# Shaping a minibinder for HU-beta

The bacterial DNA-binding protein HU-beta presents a site where hydrophobic side chains from helices and strands lie among charged ones. A binder has to cover the oily surface without stranding those charges away from water or a partner.

Target sequence: MNKAELIEAIADAANLTKADAGRALDAVIDAITDALKKGDTVSLVGFGSFAVKERAERQGRNPQTGDSITIKAAKIPSFKCGKALKDAVN

Starting 66-residue minibinder: PSRRETLLIALIMAAIAKQVLERFAEENGIDDDEVREEIRSADRLVRALKRKLRRVEAEEEEEEEQ

Here is the predicted structure of the unmutated complex.
């Protein structure tokens, strides 16, 4: 599902114009992304939660050469699906 | 809400989750396999919900035509 399809789905579900749905979508994405940049979590009860975990730098091995490599530290954004969403899929 | 409406809301929320993960990775310049897997996992959820919504919509159309 691309952004245009998502805007149409929101407009239909909320009885909004596509313009209003587009602005609402952008605001939601910006708000959640900004919260994650600050290290906060965003929890949507019944749906799921957004979080960022930090992966520390560590040593690994190149599987092709066997040489030691450095696995760089990173911030890993994640979404954890809640029960209601899991149930909706099944 | 109806079965269709419930699934549509779930689909919208899953699609937002995918776009948030994509936006975060893009804005922070993240090129990482673990992050790509998070995005793929969200994409699989979106596709599963879209398939289920299409089935429910087809079932409701059949009931209305009786």
């Amino acid at each position: 599902m691309n952004k245009a399809e998502l805007i149409e789905a929101i407009a239909d579900a909320a009885n909004l114009t596509k313009a209003d749905a587009g602005r609402a979508l952008d605001a939601v994405i910006d708000a959640i992304t900004d919260a994650l940049k600050k290290g906060d979590t965003v929890s949507l009860v019944g749906f799921g939660s957004f979080a960022v975990k930090e992966r520390a730098e560590r040593q690994g091995r190149n599987p092709q050469t066997g040489d030691s490599i450095t696995i760089k530290a990173a911030k890993i954004p994640s979404f954890k699906c809640g029960k209601a969403l899991k149930d909706a899929v099944n | 809400p109806s079965r269709r409406e419930t699934l549509l809301i779930a689909l919208i929320m899953a699609a937002i989750a995918k776009q948030v993960l994509e936006r975060f990775a893009e804005e922070n310049g993240i090129d990482d396999d673990e992050v790509r897997e998070e995005i793929r996992s969200a994409d699989r959820l979106v596709r599963a919900l879209k398939r289920k919504l299409r089935r429910v919509e087809a079932e409701e159309e059949e009931e209305e035509e009786q």

All structures and outcomes here are computed predictions, untested at the bench. Each variant is compared with its parent, the best design so far. Residues belong to the binder unless labelled as the target's.

## A10->P/L21->T

Is this variant expected to keep, gain or lose binding?

Result: Likely to lose a great deal.

In the parent's first helix, A10 grazes target F47, L85 and A88, while L21 rests against target P77 and S78. The variant cannot be placed reliably. Proline may disrupt the helix and threonine offers less hydrophobic surface, but their effects cannot be separated.

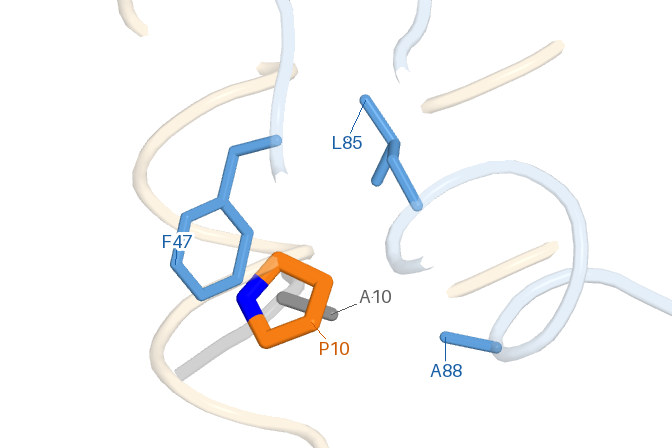
A10->P near target F47, L85 and A88, with the old side chain gray, the new one orange and target residues blue. The close-ups each come from a single predicted structure, whose polar contacts are dashed; the text follows the consensus of the predictions, so the two can differ.

## A42->V

Is A42->V a favourable substitution?

Result: Predicted to be neutral, so the parent stays.

In the second helix, valine reaches target F79 where alanine has no steady contact, yet brings no clear benefit.

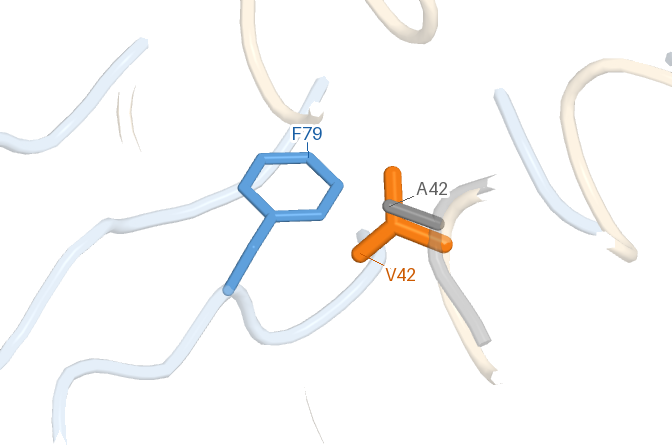
A42->V beside target F79.

## L7->M/A17->S

Can this pair go in without costing binding?

Result: No, predicted binding drops.

Both first-helix positions keep their neighbours: target A88 for residue 7, and target F50 and F79 for residue 17. Serine's hydroxyl may be poorly suited to those aromatic rings, though methionine could also contribute.

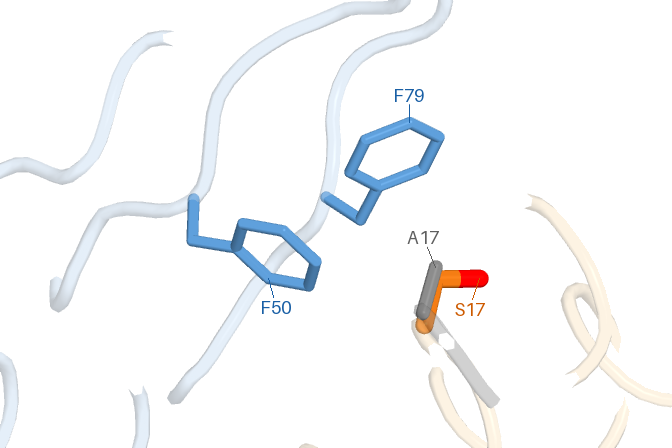
A17->S beside target F50 and F79.

## E27->D/A48->I

Would these substitutions tighten or loosen the grip?

Result: Tighten it, by prediction. Both carry forward.

D27 preserves the first helix's salt bridge to target K37. In the second helix, I48 settles against target V89, which alanine only brushes. Better hydrophobic coverage could explain the gain, even though L45 leaves target L85 and K52 loses its hydrogen bond to target A88.

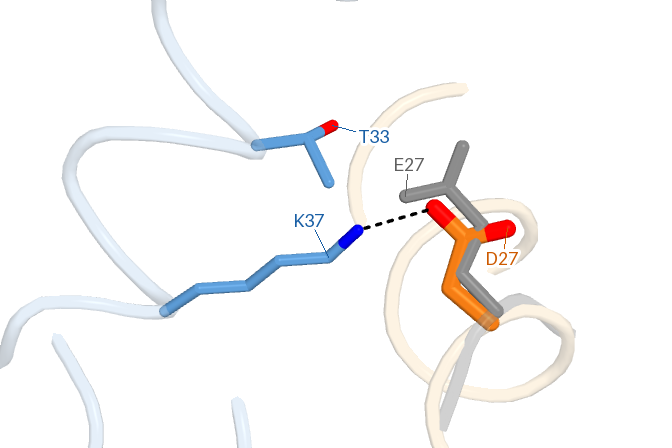
E27->D near target T33 and K37.

## V20->I/K52->R

What is the expected outcome relative to the parent?

Result: Binding is likely impaired.

Like valine, I20 on the first helix meets target I29, I32 and F50. On the second, residue 52's hydrogen bonds shift from the backbone of target V89 and N90 to that of A88 and V89. Elsewhere, I9 loses target F47 and M13 loses target L44, suggesting that added bulk disturbs the fit.

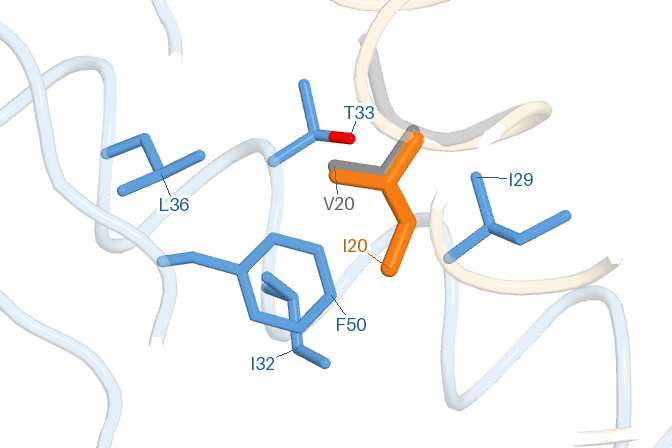
V20->I among target I29, I32 and F50.

## D27->M

How does this variant bind compared with the parent?

Result: About as well, in the model. D27 stays.

Methionine gives up the salt bridge to target K37 and only skims target T33 and D34. That bridge appears dispensable.

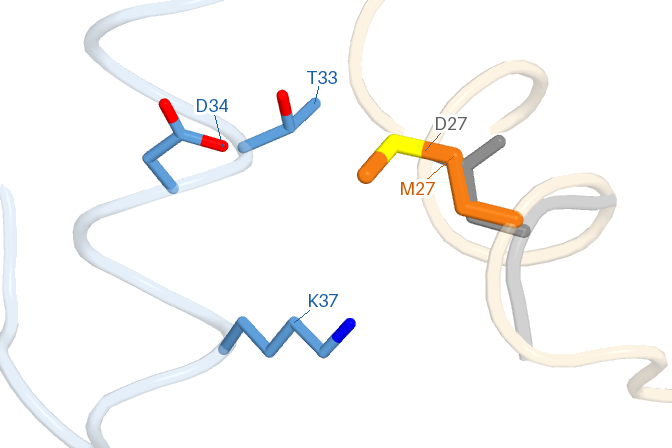
D27->M near target T33, D34 and K37.

## R4->N/F24->M/K50->M

Should we expect this trio to keep, gain or lose binding?

Result: Likely to lose binding.

Salt bridges from R4 to target D12 and from K50 to target E5 disappear, although M50 finds target M1. Replacing the first helix's F24 ring keeps target L36 and P77 and adds T33, but gives up target K37, V52 and K75. Lost charge pairing and lost aromatic coverage are both plausible causes.

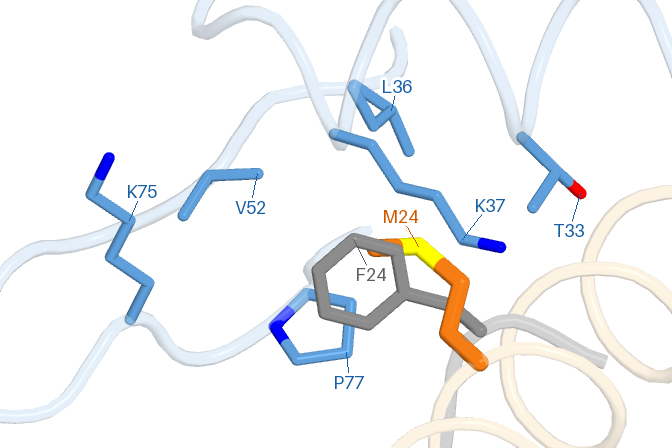
F24->M among target L36, K37, V52, K75 and P77.

## L11->Y/E38->K

Is this pair favourable for binding?

Result: No, it is predicted to be unfavourable.

Y11 retains the first helix's contact with target M1. On the second helix, K38 keeps target S78 and adds target I76. The charge reversal may be unwelcome near target K53 and R55, though tyrosine's bulk could matter too.

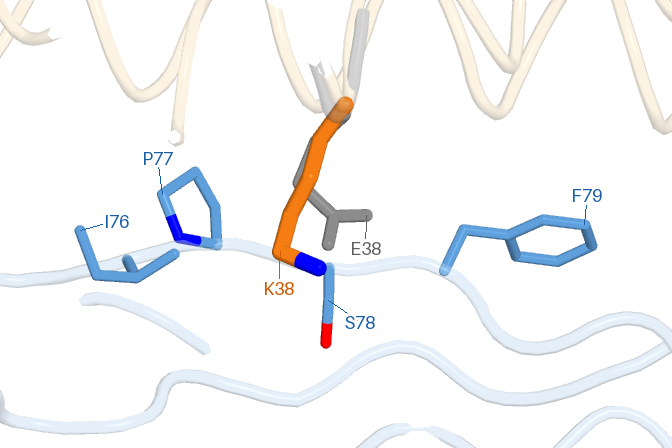
E38->K beside target I76, P77, S78 and F79.

## I48->F

Can I48->F be made without sacrificing binding?

Result: No, binding is expected to fall.

Both side chains touch target V89, but with phenylalanine, L45 trades target C81 for L85 and R4 loses its bridge to target D12. A flat ring may fit here less well than a compact, branched chain.

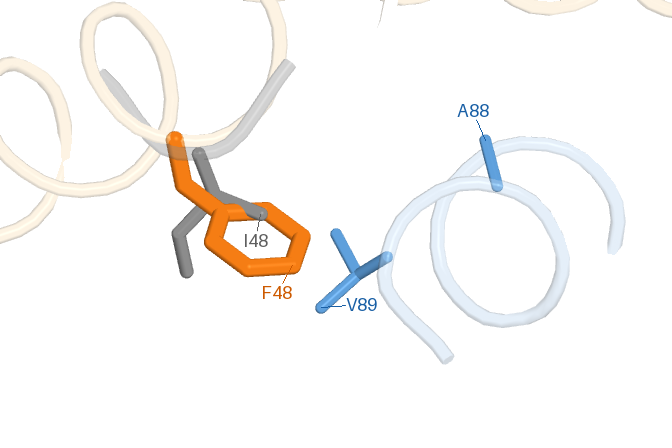
I48->F beside target A88 and V89.

## R23->K/L45->M/K50->E

Does the grip tighten or loosen with this trio?

Result: The modelled grip tightens, making this the new parent.

On the second helix, M45 keeps target C81 and V89 and adds target F79 and L85, as might suit a flexible hydrophobic chain. E50 exchanges the salt bridge to target E5 for contact with target M1, including a hydrogen bond to its backbone. On the first helix, K23 retains target I29 and T33 but lacks arginine's bridge to target D30. Together, the gains apparently outweigh the lost bridges and E50's proximity to the negative target E5.

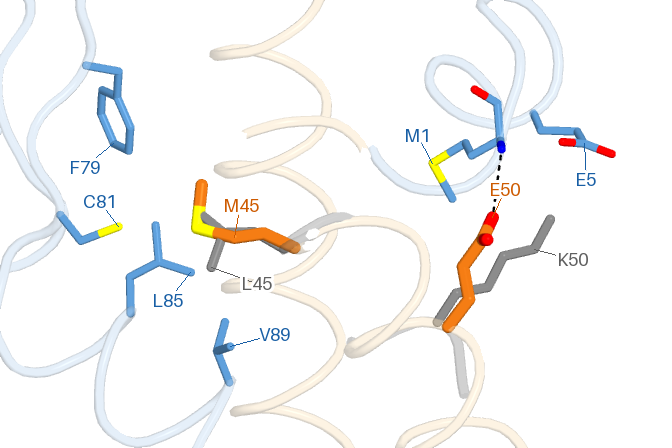
L45->M/K50->E with target M1, E5, F79, C81, L85 and V89.

## A42->V on the current parent

What outcome is expected from A42->V in this setting?

Result: Binding is likely improved, and V42 is kept.

Valine again reaches target F79 where alanine has no steady contact. This time I16 also gains target L6 and F47, while M45 loses target L85. Nearby M45 may change how valine fits, so a neutral substitution can deserve another look once its surroundings change.

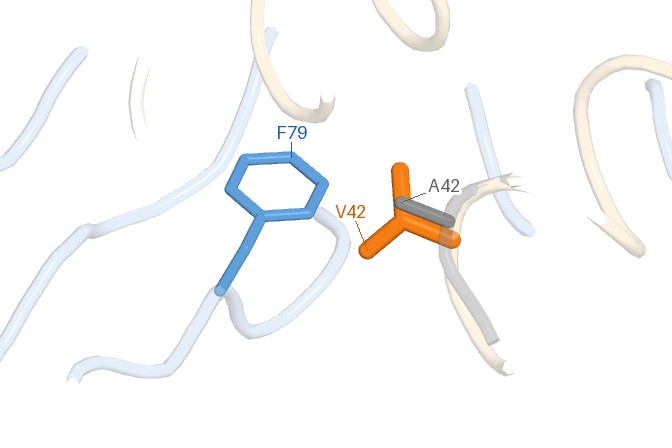
A42->V next to target F79.

## K23->E/E50->V/K52->F

Is binding predicted to be kept, gained or lost here?

Result: Likely lost, by a wide margin.

E23 brings negative charge close to target D30, and V50 lets go of target M1. F52 touches target V89 but cannot reproduce lysine's hydrogen bonds to the backbone of target A88, V89 and N90. Any of these could contribute.

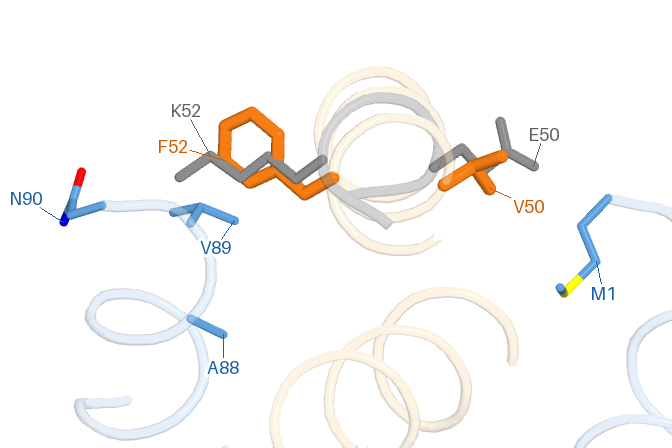
E50->V/K52->F with target M1, A88, V89 and N90.

## M13->Y/V20->F

Do these substitutions favour binding?

Result: No, the prediction is unfavourable.

Both first-helix rings reach further: Y13 adds target L44, and F20 adds target T33 and L36. However, I16 loses target L25 and F47, and Q19 loses target I29. The larger residues may be displacing their neighbours.

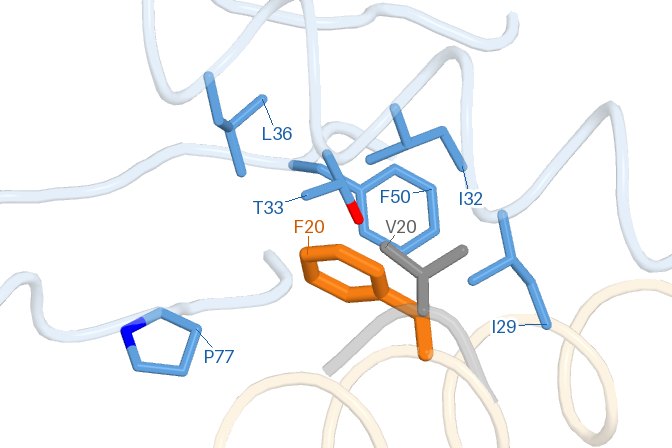
V20->F among target I29, I32, T33, L36 and F50.

## V35->A/S41->M

Can we adopt this pair without weakening binding?

Result: Yes, predicted binding improves. Both join the parent.

On the second helix, A35 keeps target I76 but releases target P77, and residue 41 has no steady target contact before or after. Elsewhere, L21 gains target F79, loop residue D32 gains target I76, and E38 takes over E34's salt bridge to target K53. The direct contacts do not explain the gain, though the binder may sit differently.

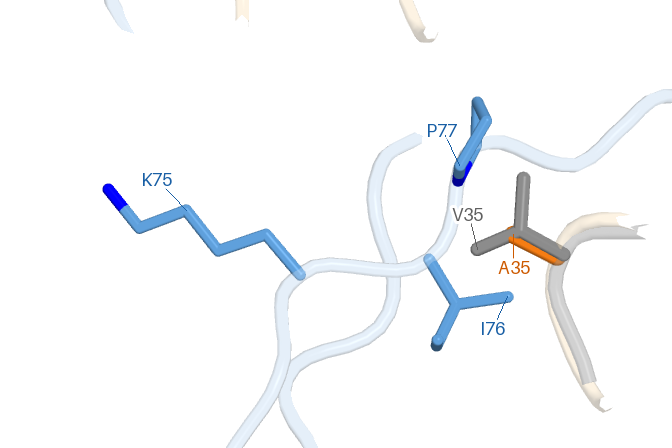
V35->A beside target K75, I76 and P77.

## I16->L/E38->L

Would these leucines tighten or loosen the grip?

Result: Loosen it sharply, according to the prediction.

On the first helix, residue 16 exchanges target L6, L25 and F47 for target V28. L38 still touches target S78 but loses the hydrogen bond to it and the salt bridge to target K53. E34 picks up that bridge, apparently without making up for the losses.

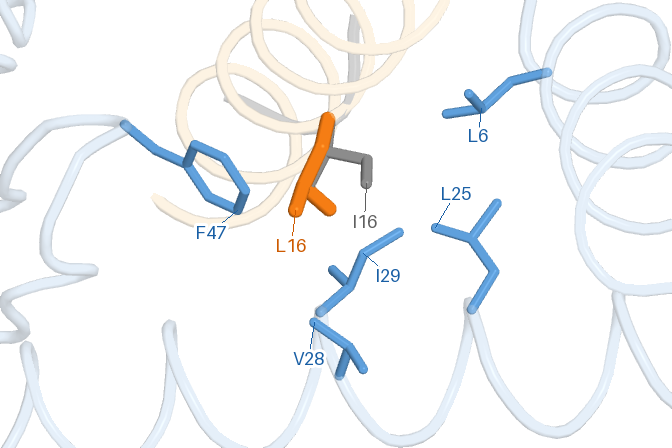
I16->L among target L6, L25, V28 and F47.

## A10->L/A14->S/Q19->L

How is this trio expected to fare against the parent?

Result: Likely comparable, so the parent stays.

Along the first helix, L10 makes firmer contact with target L85, residue 14 remains peripheral, and L19 keeps target I29 but loses target K3. I16 and L21 also lose contacts, so gains and losses may cancel.

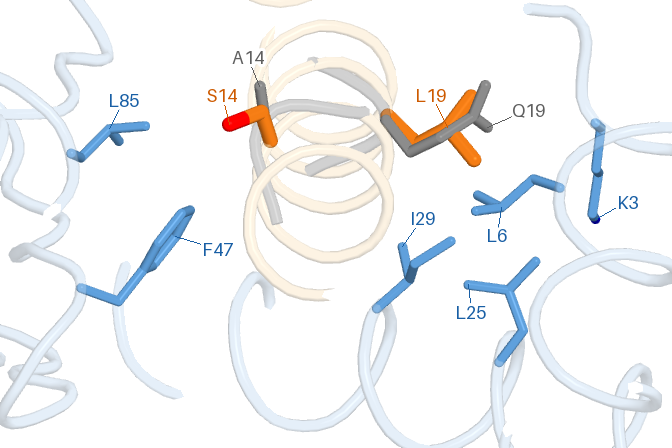
A14->S/Q19->L with target K3, I29, F47 and L85.

## I16->T/K52->R

How does this variant's binding compare with the parent's?

Result: It is predicted to be much the same, and neither substitution is kept.

T16 retains target F47 but not target L6 or L25. R52 hydrogen-bonds to the backbone of target A88 and V89, dropping N90. Neither isoleucine nor lysine seems essential at these positions, which cautions against blaming either position alone for earlier losses.

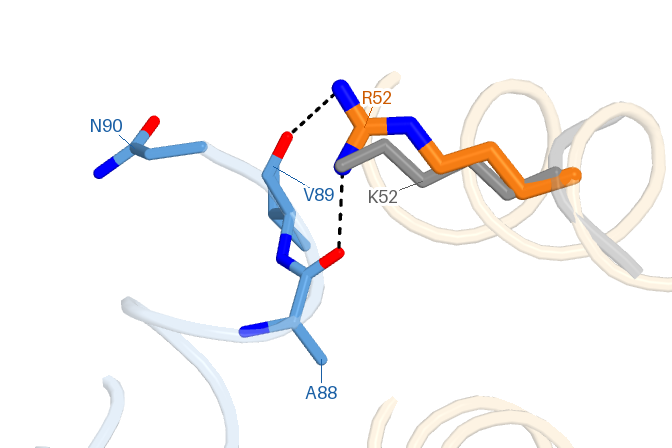
K52->R beside target A88, V89 and N90.

## The resulting design

The best design carries R23->K/E27->D/V35->A/S41->M/A42->V/L45->M/A48->I/K50->E. It has a confidently modelled interface and is predicted to bind far better than the start.

Final sequence: PSRRETLLIALIMAAIAKQVLEKFAEDNGIDDDEAREEIRMVDRMVRILERKLRRVEAEEEEEEEQ

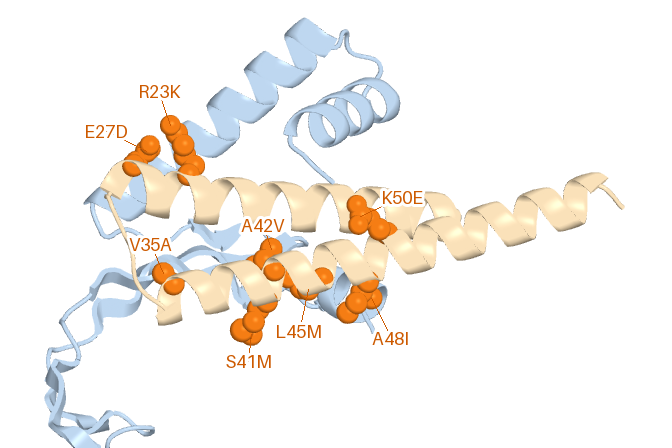
The final complex, with the target pale blue, the binder pale orange and side chains that differ from the start as orange spheres.

## What HU-beta wants from a binder

The predictions favour a hydrophobic face with carefully sized side chains. On the first helix, I12, M13 and I16 cover the region around target L6 and F47. Small, nonpolar A17 and compact V20 meet target F50, while L21 and aromatic F24 cover the area around target P77. On the second helix, aliphatic V42, I48 and L49 and flexible M45 span target F79 to V89.

Around that face, the favoured designs place acids at 32, 34 and 38, opposite target K53 and R55. They also offer the target's backbone a hydrogen-bond acceptor at 50 and a donor at 52. The salt bridge at 27 appears optional.

The predictions argue directly against phenylalanine at 48. With less certainty, because these substitutions come in groups, they discourage proline in the first helix, polar residues at 17 or 21, extra bulk at 20, an acid at 23, and removing the ring at 24, the acid at 38 or the donor at 52.